# Side-chain variation in an antibody Fv directed at a BolA/IbaG family protein

The target was a BolA/IbaG family iron-sulfur metabolism protein from the Bacteroidota/Chlorobiota group.

Target sequence: MTQQEFYDELKALAAQKEIKVRLEAGNFEGGLCTVDHQQVILINRRHHQTRRVNVLARALHEVGLDDLYVKPALRDRIDDEVAANMSTE

Starting Fv, with heavy (HC) and light (LC) chains each numbered sequentially: VH: QVQLQQSGPRLVRPSQTLSLTCAISGDSISIDDDEWSWIRQSPSRGLEWLGRTYFDDDWTNDYAVSVKSRITVNPDTSRNQFTLQLNSVTPEDTALYYCARTTDDENGILIPFAYWGQGTLVTVSS VL: QSALTQPASVSGSPGQSITISCTGTSSGGVDIGYVSWYQQHPDKAPKVLLYEVSKRPSGVSSRFSGSKSGNTASLTISGLQAEDQADYHCSSKAGIFTYVFGGGTKLTVL

A model of the two together, with the target as the first chain:
């Protein structure tokens, strides 16, 4: 899968959790946050597609996906990102 | 070429609702990630961004804190237009109102307020 | 609206360069990296000159350039011409979801 395909699939998972993914200009890392009492995943427009996927994958792991079917390739991508992020402490 | 054509009344009484329309030609209002804003201009406050609507699988709205309790920006995809409603107006809402489109450049970099309507002068007076 | 501060006026002679500043206030939540600049002639709508500090849309003269240092963005107009006489506005994000404009600067070409 391309990074664009990963992004689209991860965004579809967020929609199943009723969490809007918002792509915004700014100087922020992004991730899971709360806007007007609702969970939102914030993605920085300045990030390249791979970094957008990384932020989205980490945010969805934080949300929790145990109640959804997740394609094996997509679950591996999420798990790989979470593992990589933990190794940096 | 993309055009933004404004319409609406020039005189509104205090406590009434100000309603303005911006009709879009050349592109669809539901183009992903384009933003449709209302901005007003007065001699005392200059340019003020009021709010936006944009489509990304669904419509999202954001409003300036100063008007958030009174404003609604409504897209109308069937007419390819968007409206401003500002409730409970006072003379302080007298201004030249603009609609504007935010879009991307060829590299996907956002150009805020890249296109502007012609402006509508609204006077709020008894 | 004091989140972006501009001088009220600047002036220059034809052929000179001038600079207009746009400074974020400490209260602002303003990201100077997202400053845009707009030119407005009398009785006309504003027109975008620059975005993301220094980027020019197609059709805007290279005489208009932008830079930033610290919490101040700057618009520079080189080779000043009579038709450059106008109001100039800066804008930026204020927080993540909203926008703010500076108070505007009137440029007079002498």
């Amino acid at each position: 899968m391309t990074q664009q395909e990963f992004y689209d699939e991860l965004k579809a998972l967020a929609a199943q959790k009723e969490i809007k993914v918002r792509l915004e200009a700014g100087n922020f890392e992004g991730g899971l946050c709360t806007v007007d009492h609702q969970q939102v995943i914030l993605i920085n427009r300045r990030h390249h597609q791979t970094r957008r996927v990384n932020v989205l994958a980490r945010a969805l792991h934080e949300v929790g996906l145990d109640d959804l079917y997740v394609k094996p390739a997509l679950r591996d991508r999420i798990d790989d990102e979470v593992a990589a992020n933990m190794s940096t402490e | 070429q993309v055009q933004l054509q404004q319409s609406g009344p020039r005189l509104v009484r205090p406590s009434q609702t100000l309603s303005l329309t911006c009709a879009i030609s050349g592109d669809s209002i539901s183009i992903d990630d384009d933003e449709w804003s209302w901005i007003r201009q007065s001699p005392s406050r200059g340019l003020e961004w009021l709010g936006r609507t944009y489509f990304d699988d669904d419509w999202t709205n954001d409003y300036a804190v100063s008007v958030k309790s009174r404003i609604t920006v409504n897209p109308d995809t069937s007419r390819n237009q968007f409206t401003l409603q500002l409730n409970s107006v006072t003379p302080e809402d007298t201004a030249l109102y603009y609609c504007a489109r935010t879009t991307d450049d060829e590299n996907g970099i956002l150009i805020p307020f890249a296109y502007w309507g012609q402006g509508t002068l609204v006077t709020v007076s008894s | 609206q004091s989140a972006l501060t501009q001088p009220a006026s600047v002036s220059g002679s034809p052929g000179q360069s001038i600079t207009i500043s746009c400074t974020g206030t400490s209260s602002g939540g303003v990201d100077i990296g997202y400053v845009s600049w707009y030119q407005q002639h009398p009785d006309k709508a504003p027109k975008v000159l620059l975005y993301e500090v220094s980027k020019r849309p197609s059709g805007v003269s290279s005489r208009f350039s932008g830079s930033k240092s610290g919490n101040t963005a700057s618009l520079t107009i080189s080779g000043l011409q009579a038709e450059d006489q106008a109001d100039y506005h800066c804008s930026s994000k204020a927080g993540i979801f909203t926008y703010v404009f500076g108070g505007g600067t009137k440029l007079t070409v002498l």

All structures and outcomes below were predicted computationally, and none was tested by experiment.

## The Glu24 strand and neighbouring loops

With HC p.Arg52Glu, predicted binding went down sharply. In CDR-H2, HC Arg52 had formed a salt bridge with target Glu24 despite lying near target Arg22. The variant could not be placed reliably, but an acid facing Glu24 plausibly turned attraction into repulsion.

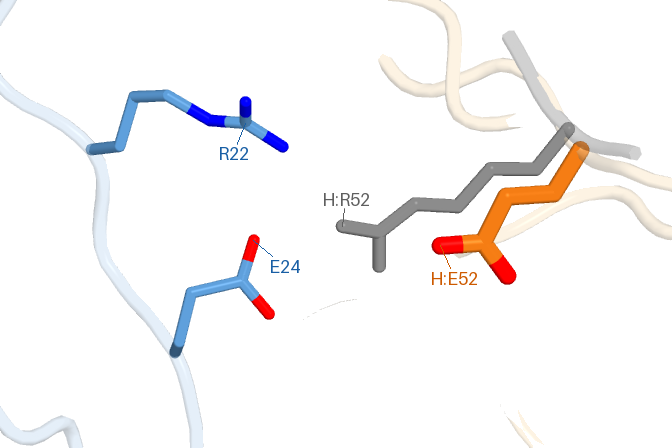
HC p.Arg52Glu beside target Arg22 and Glu24, with the old side chain gray, the new one orange and target residues blue. The close-ups each come from a single predicted structure, whose polar contacts are dashed; the text counts only contacts that most of the models share.

For the LC p.Tyr34Leu design, modelled binding improved, and it became the parent. The CDR-L1 tyrosine had rested against target Ala25, Gly26 and Arg46, hydrogen bonding to Arg46 and the Gly26 backbone. Leucine kept only the packing with Ala25 and Arg46, and HC Asp57 lost its salt bridge to target Lys11. These losses did not explain the gain.

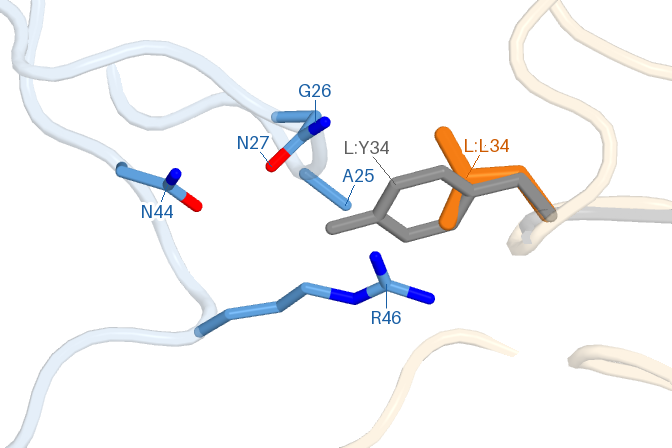
LC p.Tyr34Leu with target Ala25, Gly26, Asn27, Asn44 and Arg46.

Compared with the parent, HC p.Asp33Trp/p.Leu110Ala produced looser predicted binding. In CDR-H1, tryptophan reached target Leu23, whereas aspartate had only grazed target Arg45. In CDR-H3, alanine surrendered most of leucine's contact with Arg45. Either the added bulk or the lost packing could have been responsible.

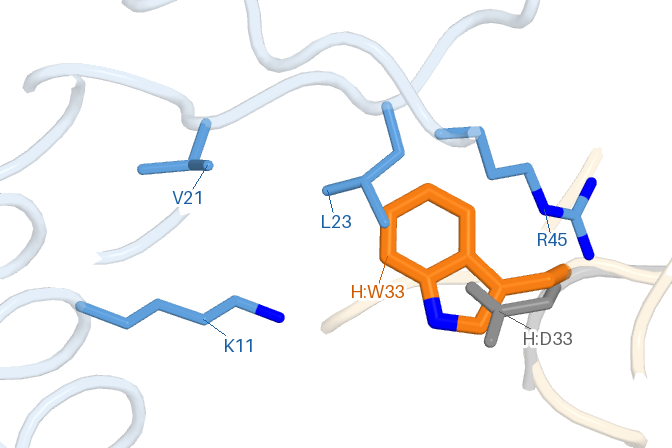
HC p.Asp33Trp with target Lys11, Val21, Leu23 and Arg45.

Computed binding also went down with LC p.Ile96His. The CDR-L3 isoleucine had lain against target Glu24, Phe28 and Leu42, and histidine retained the latter two. A polar imidazole was presumably a poorer partner for these hydrophobic side chains.

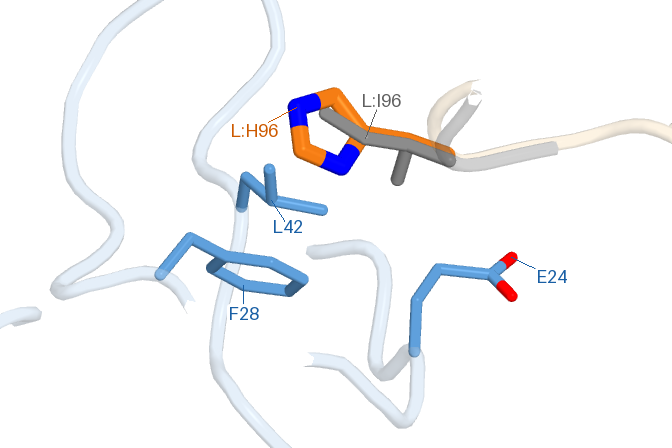
LC p.Ile96His with target Glu24, Phe28 and Leu42.

## CDR-H2 and the surface from Lys11 to Leu23

For HC p.Tyr54Asp, binding was predicted to persist essentially unchanged. Tyrosine had both packed against and hydrogen bonded to target Arg22, which aspartate scarcely reached. The backbone hydrogen bond from LC Gly33 to target Arg46 also disappeared. The aromatic ring therefore seemed dispensable, although the swap was not retained.

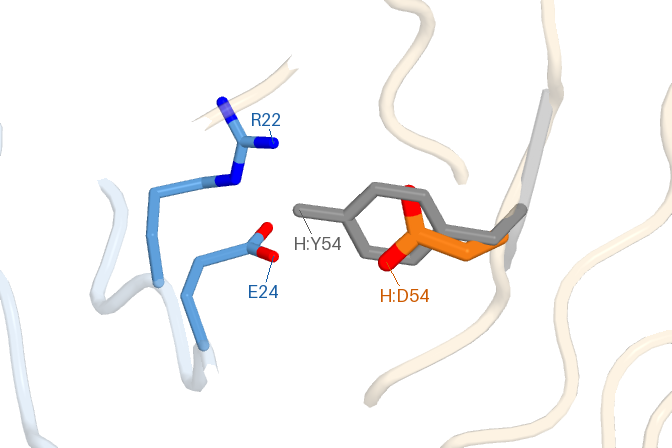
HC p.Tyr54Asp with target Arg22 and Glu24.

HC p.Asp58Glu/p.Gly108Asn gave modelled binding about equivalent to that of the parent, which stayed in place. The longer glutamate turned a marginal contact with target Lys20 into a salt bridge, but HC Trp59 lost its backbone hydrogen bond to that lysine, perhaps cancelling the benefit. HC residue 108 bonded to target Arg45 through its backbone both before and after.

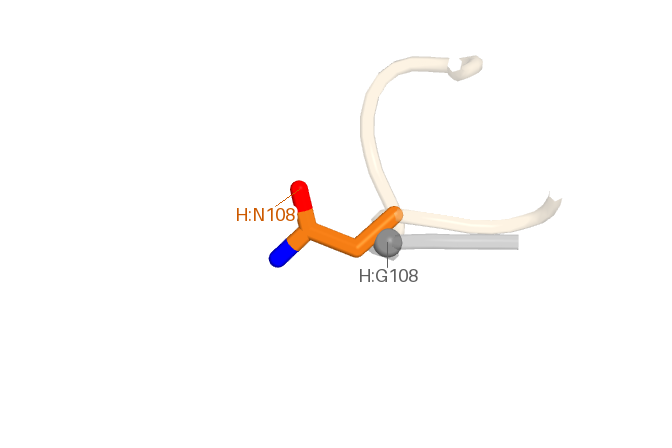
HC p.Gly108Asn, with no target residue near enough to be drawn.

With HC p.Asp56Trp, expected binding fell. A salt bridge to target Lys11, on a helix, gave way to packing against target Tyr7, Lys11, Val21 and Leu23 and a hydrogen bond to the Val21 backbone. Meanwhile, LC Gly33 and LC Leu34 lost their interactions with target Arg46. The large indole may have won its local contacts by disturbing the fit elsewhere.

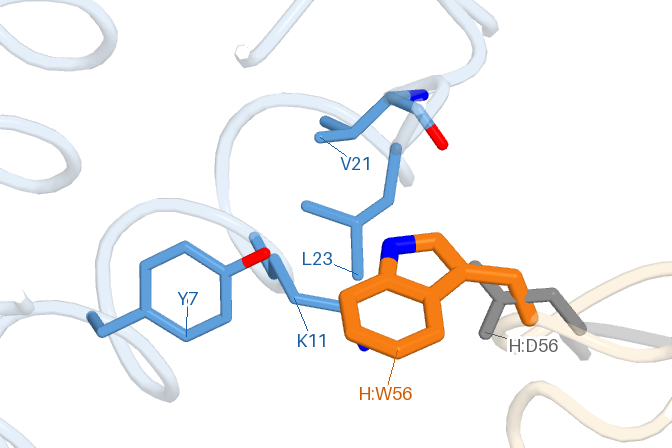
HC p.Asp56Trp with target Tyr7, Lys11, Val21 and Leu23.

For HC p.Tyr54Gln/LC p.Gly33Asp, predicted binding improved, and both swaps entered the parent. Glutamine gave up tyrosine's hold on target Arg22 and merely brushed that strand. LC Asp33 replaced glycine's backbone hydrogen bond to target Arg46 with a salt bridge and hydrogen bonded to target Asn27, which also gained a bond from LC Asp31. HC Trp59 lost its bond to target Lys20, and LC Leu34 its packing with Arg46. The new CDR-L1 polar contacts offered a plausible explanation, but neither swap was examined alone.

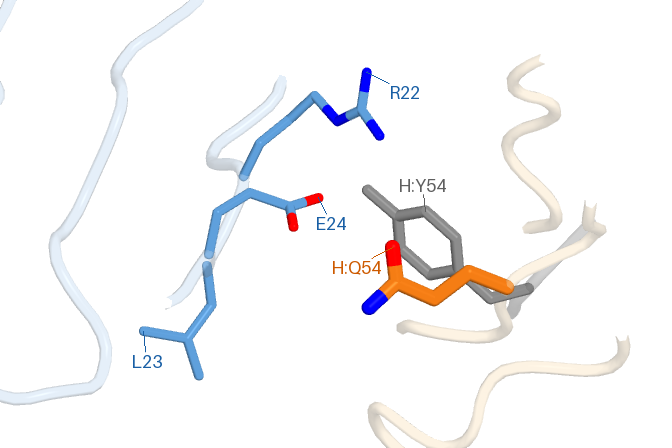
HC p.Tyr54Gln with target Arg22, Leu23 and Glu24.

## CDR-L3 and the patch around Leu42

Relative to this parent, LC p.Lys93Tyr/p.Ile96Met produced far looser computed binding. The swaps removed a lysine paired with target Glu24 and an isoleucine seated against target Glu24, Phe28 and Leu42. No dependable arrangement of the complex emerged, so the lost charge pair was only a suspected cause.

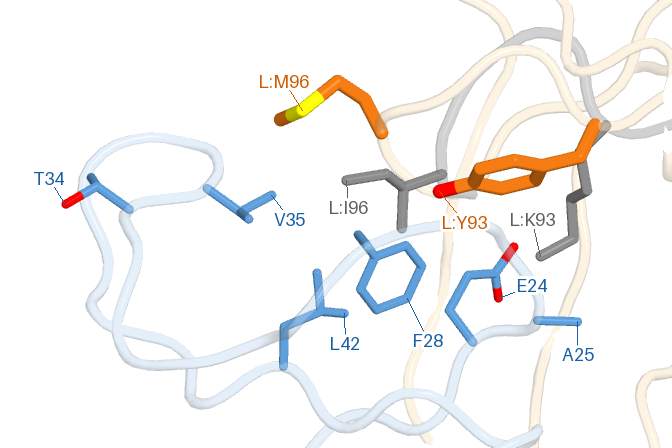
LC p.Lys93Tyr/p.Ile96Met with target Glu24, Ala25, Phe28, Thr34, Val35 and Leu42.

With LC p.Ile96His/p.Phe97Tyr, modelled binding dropped steeply. Histidine again kept target Phe28 and Leu42 but not Glu24, while tyrosine kept phenylalanine's contacts with target Arg22, Glu24 and Val35 but not Leu42. Histidine alone had cost less in an earlier parent, suggesting that the added hydroxyl further compromised this nonpolar patch.

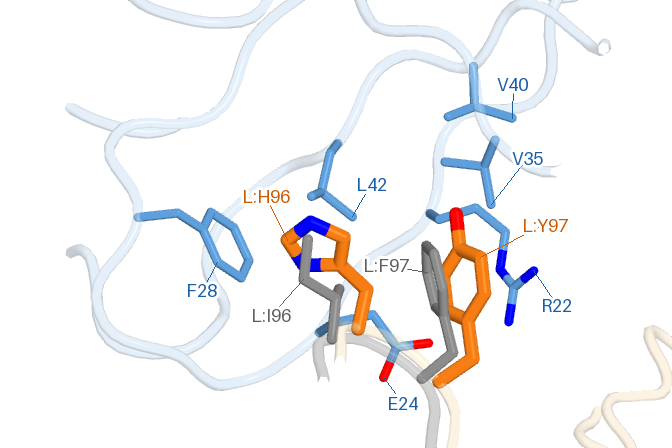
LC p.Ile96His/p.Phe97Tyr with target Arg22, Glu24, Phe28, Val35, Val40 and Leu42.

For LC p.Asp33Tyr/p.Lys93Tyr, binding was predicted to deteriorate greatly. The aspartate had engaged target Asn27 and Arg46, and the lysine target Glu24; the variant's position on the target was too uncertain to assign new contacts. Both designs containing LC Tyr93 thus fared badly, implicating the loss of lysine without isolating it.

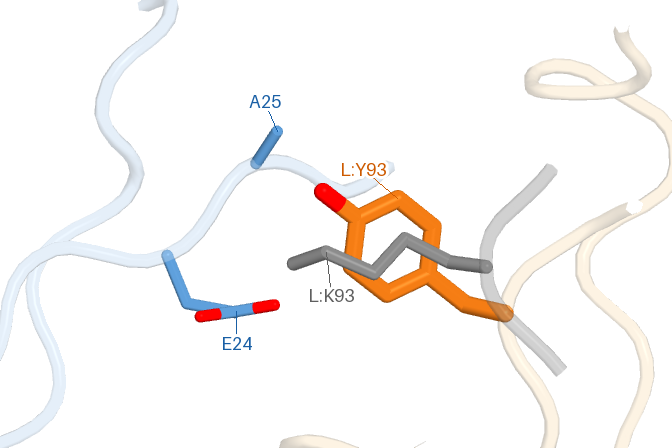
LC p.Lys93Tyr with target Glu24 and Ala25.

## Leu23, Glu24 and their surroundings

HC p.Asp33Leu/p.Asp56His produced tighter predicted binding than the parent and was carried forward. Leucine settled against target Leu23, which aspartate had only skimmed. Histidine also met Leu23 and replaced the salt bridge to target Lys11 with a hydrogen bond, while HC Thr60 lost its bond to target Lys20. Covering Leu23 with moderately sized side chains probably helped, since tryptophan at either position had reached it in designs that fared worse.

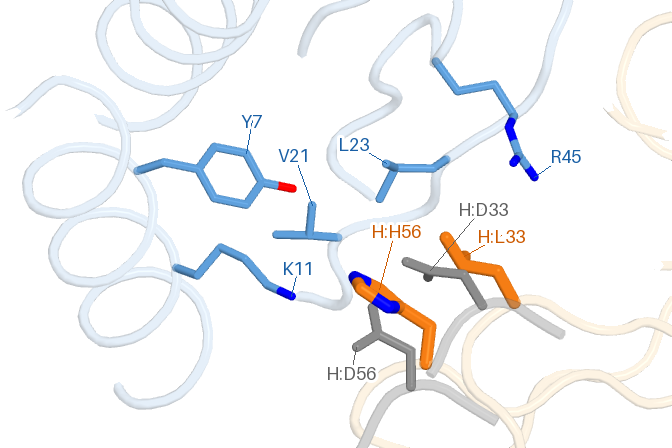
HC p.Asp33Leu/p.Asp56His with target Tyr7, Lys11, Val21, Leu23 and Arg45.

With HC p.Arg52Val, computed binding went down. Valine made no persistent target contact, and HC Thr60 no longer leaned on target Arg22. The arginine's salt bridge to target Glu24 apparently outweighed any repulsion from Arg22.

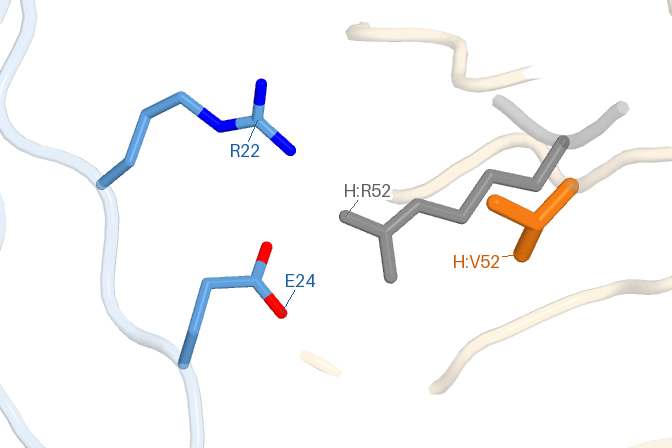
HC p.Arg52Val with target Arg22 and Glu24.

For HC p.Arg52Lys/LC p.Leu34Lys, expected binding deteriorated severely. HC Lys52 remained near target Arg22 without bridging to Glu24, and LC Lys34 exchanged leucine's packing against target Ala25 for proximity to the positive Arg46. HC Leu33 gained contact with target Arg45, but hydrogen bonds from HC His56 to target Lys11 and from HC Gly108 to Arg45 vanished. Uncompensated repulsion at either lysine may have contributed.

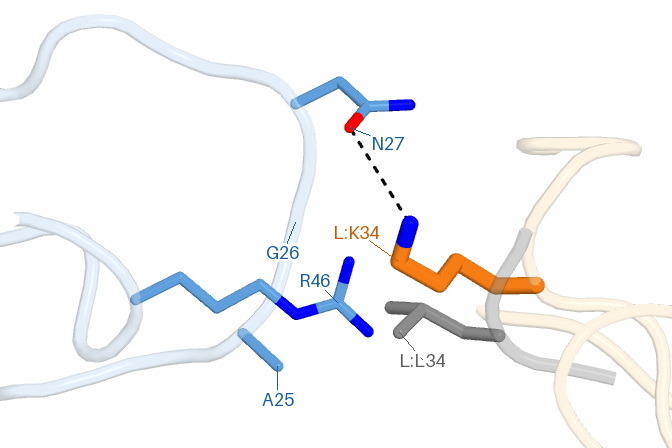
LC p.Leu34Lys with target Ala25, Gly26, Asn27 and Arg46.

HC p.Gly108Gln/LC p.Ile96Tyr gave predicted binding roughly equivalent to the parent's and was not adopted. Glutamine preserved the backbone hydrogen bond to target Arg45. Tyrosine, like histidine earlier, contacted target Phe28 and Leu42 but not Glu24. Unless the swaps offset each other, hydrophobic surface at LC 96 seemed to matter more than touching Glu24.

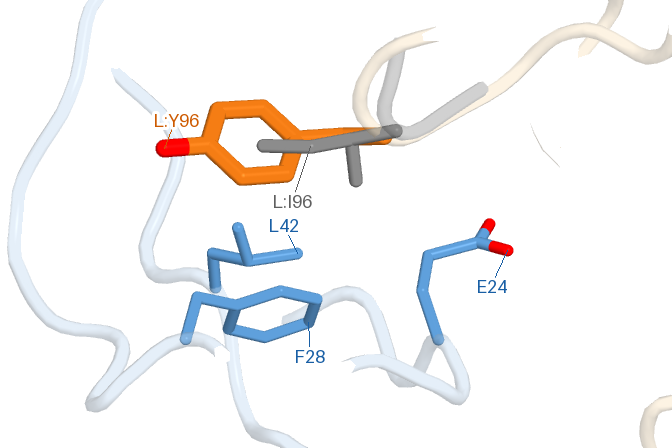
LC p.Ile96Tyr with target Glu24, Phe28 and Leu42.

## The interface as a whole

The highest-ranked design combined HC p.Asp33Leu/p.Tyr54Gln/p.Asp56His with LC p.Gly33Asp/p.Tyr34Leu. It was predicted to bind far better than the starting Fv, through a confidently modelled interface.

Its sequence was: VH: QVQLQQSGPRLVRPSQTLSLTCAISGDSISIDLDEWSWIRQSPSRGLEWLGRTQFHDDWTNDYAVSVKSRITVNPDTSRNQFTLQLNSVTPEDTALYYCARTTDDENGILIPFAYWGQGTLVTVSS VL: QSALTQPASVSGSPGQSITISCTGTSSGGVDIDLVSWYQQHPDKAPKVLLYEVSKRPSGVSSRFSGSKSGNTASLTISGLQAEDQADYHCSSKAGIFTYVFGGGTKLTVL

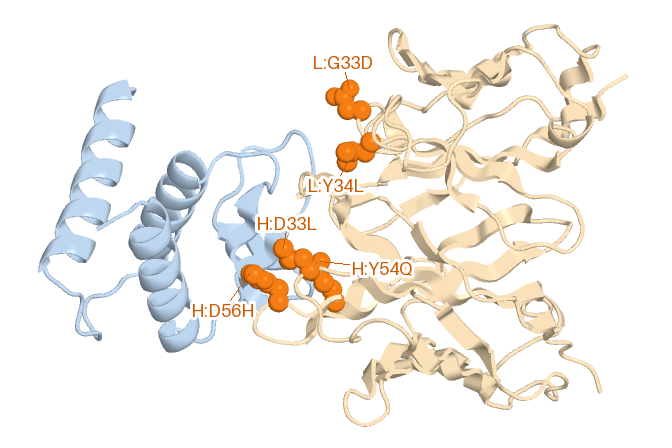
The whole final complex, with the target pale blue, the binder pale orange and side chains differing from the start as orange spheres.

The predictions favored a binder that paired target Glu24 with both HC Arg52 and LC Lys93, and covered target Phe28, Val35 and Leu42 with the hydrophobic LC Ile96 and Phe97. They also favored medium-sized side chains over target Leu23, namely HC Leu33 together with His56, and leucine at LC 34 against target Ala25.

Polar partners completed the preferred interface. LC Asp31 and Asp33 hydrogen bonded to target Asn27, although the salt bridge from LC Asp33 to target Arg46 was absent from the final model. HC Asp57, Asp62, Lys68 and Asp104 bridged to target Lys11, Arg22, Asp36 and Arg45, respectively, and LC Glu52 to target Arg46; these binder positions were never varied. HC 54, 58 and 108 appeared comparatively tolerant.

The predictions argued against replacing HC Arg52, or placing tryptophan at HC 56 or histidine at LC 96. On the weaker evidence of paired swaps, they also disfavored tyrosine at LC 93 or 97, a positive charge at LC 34, and tryptophan at HC 33 combined with shortening HC Leu110. Matching charge and size appeared more useful than simply adding contacts.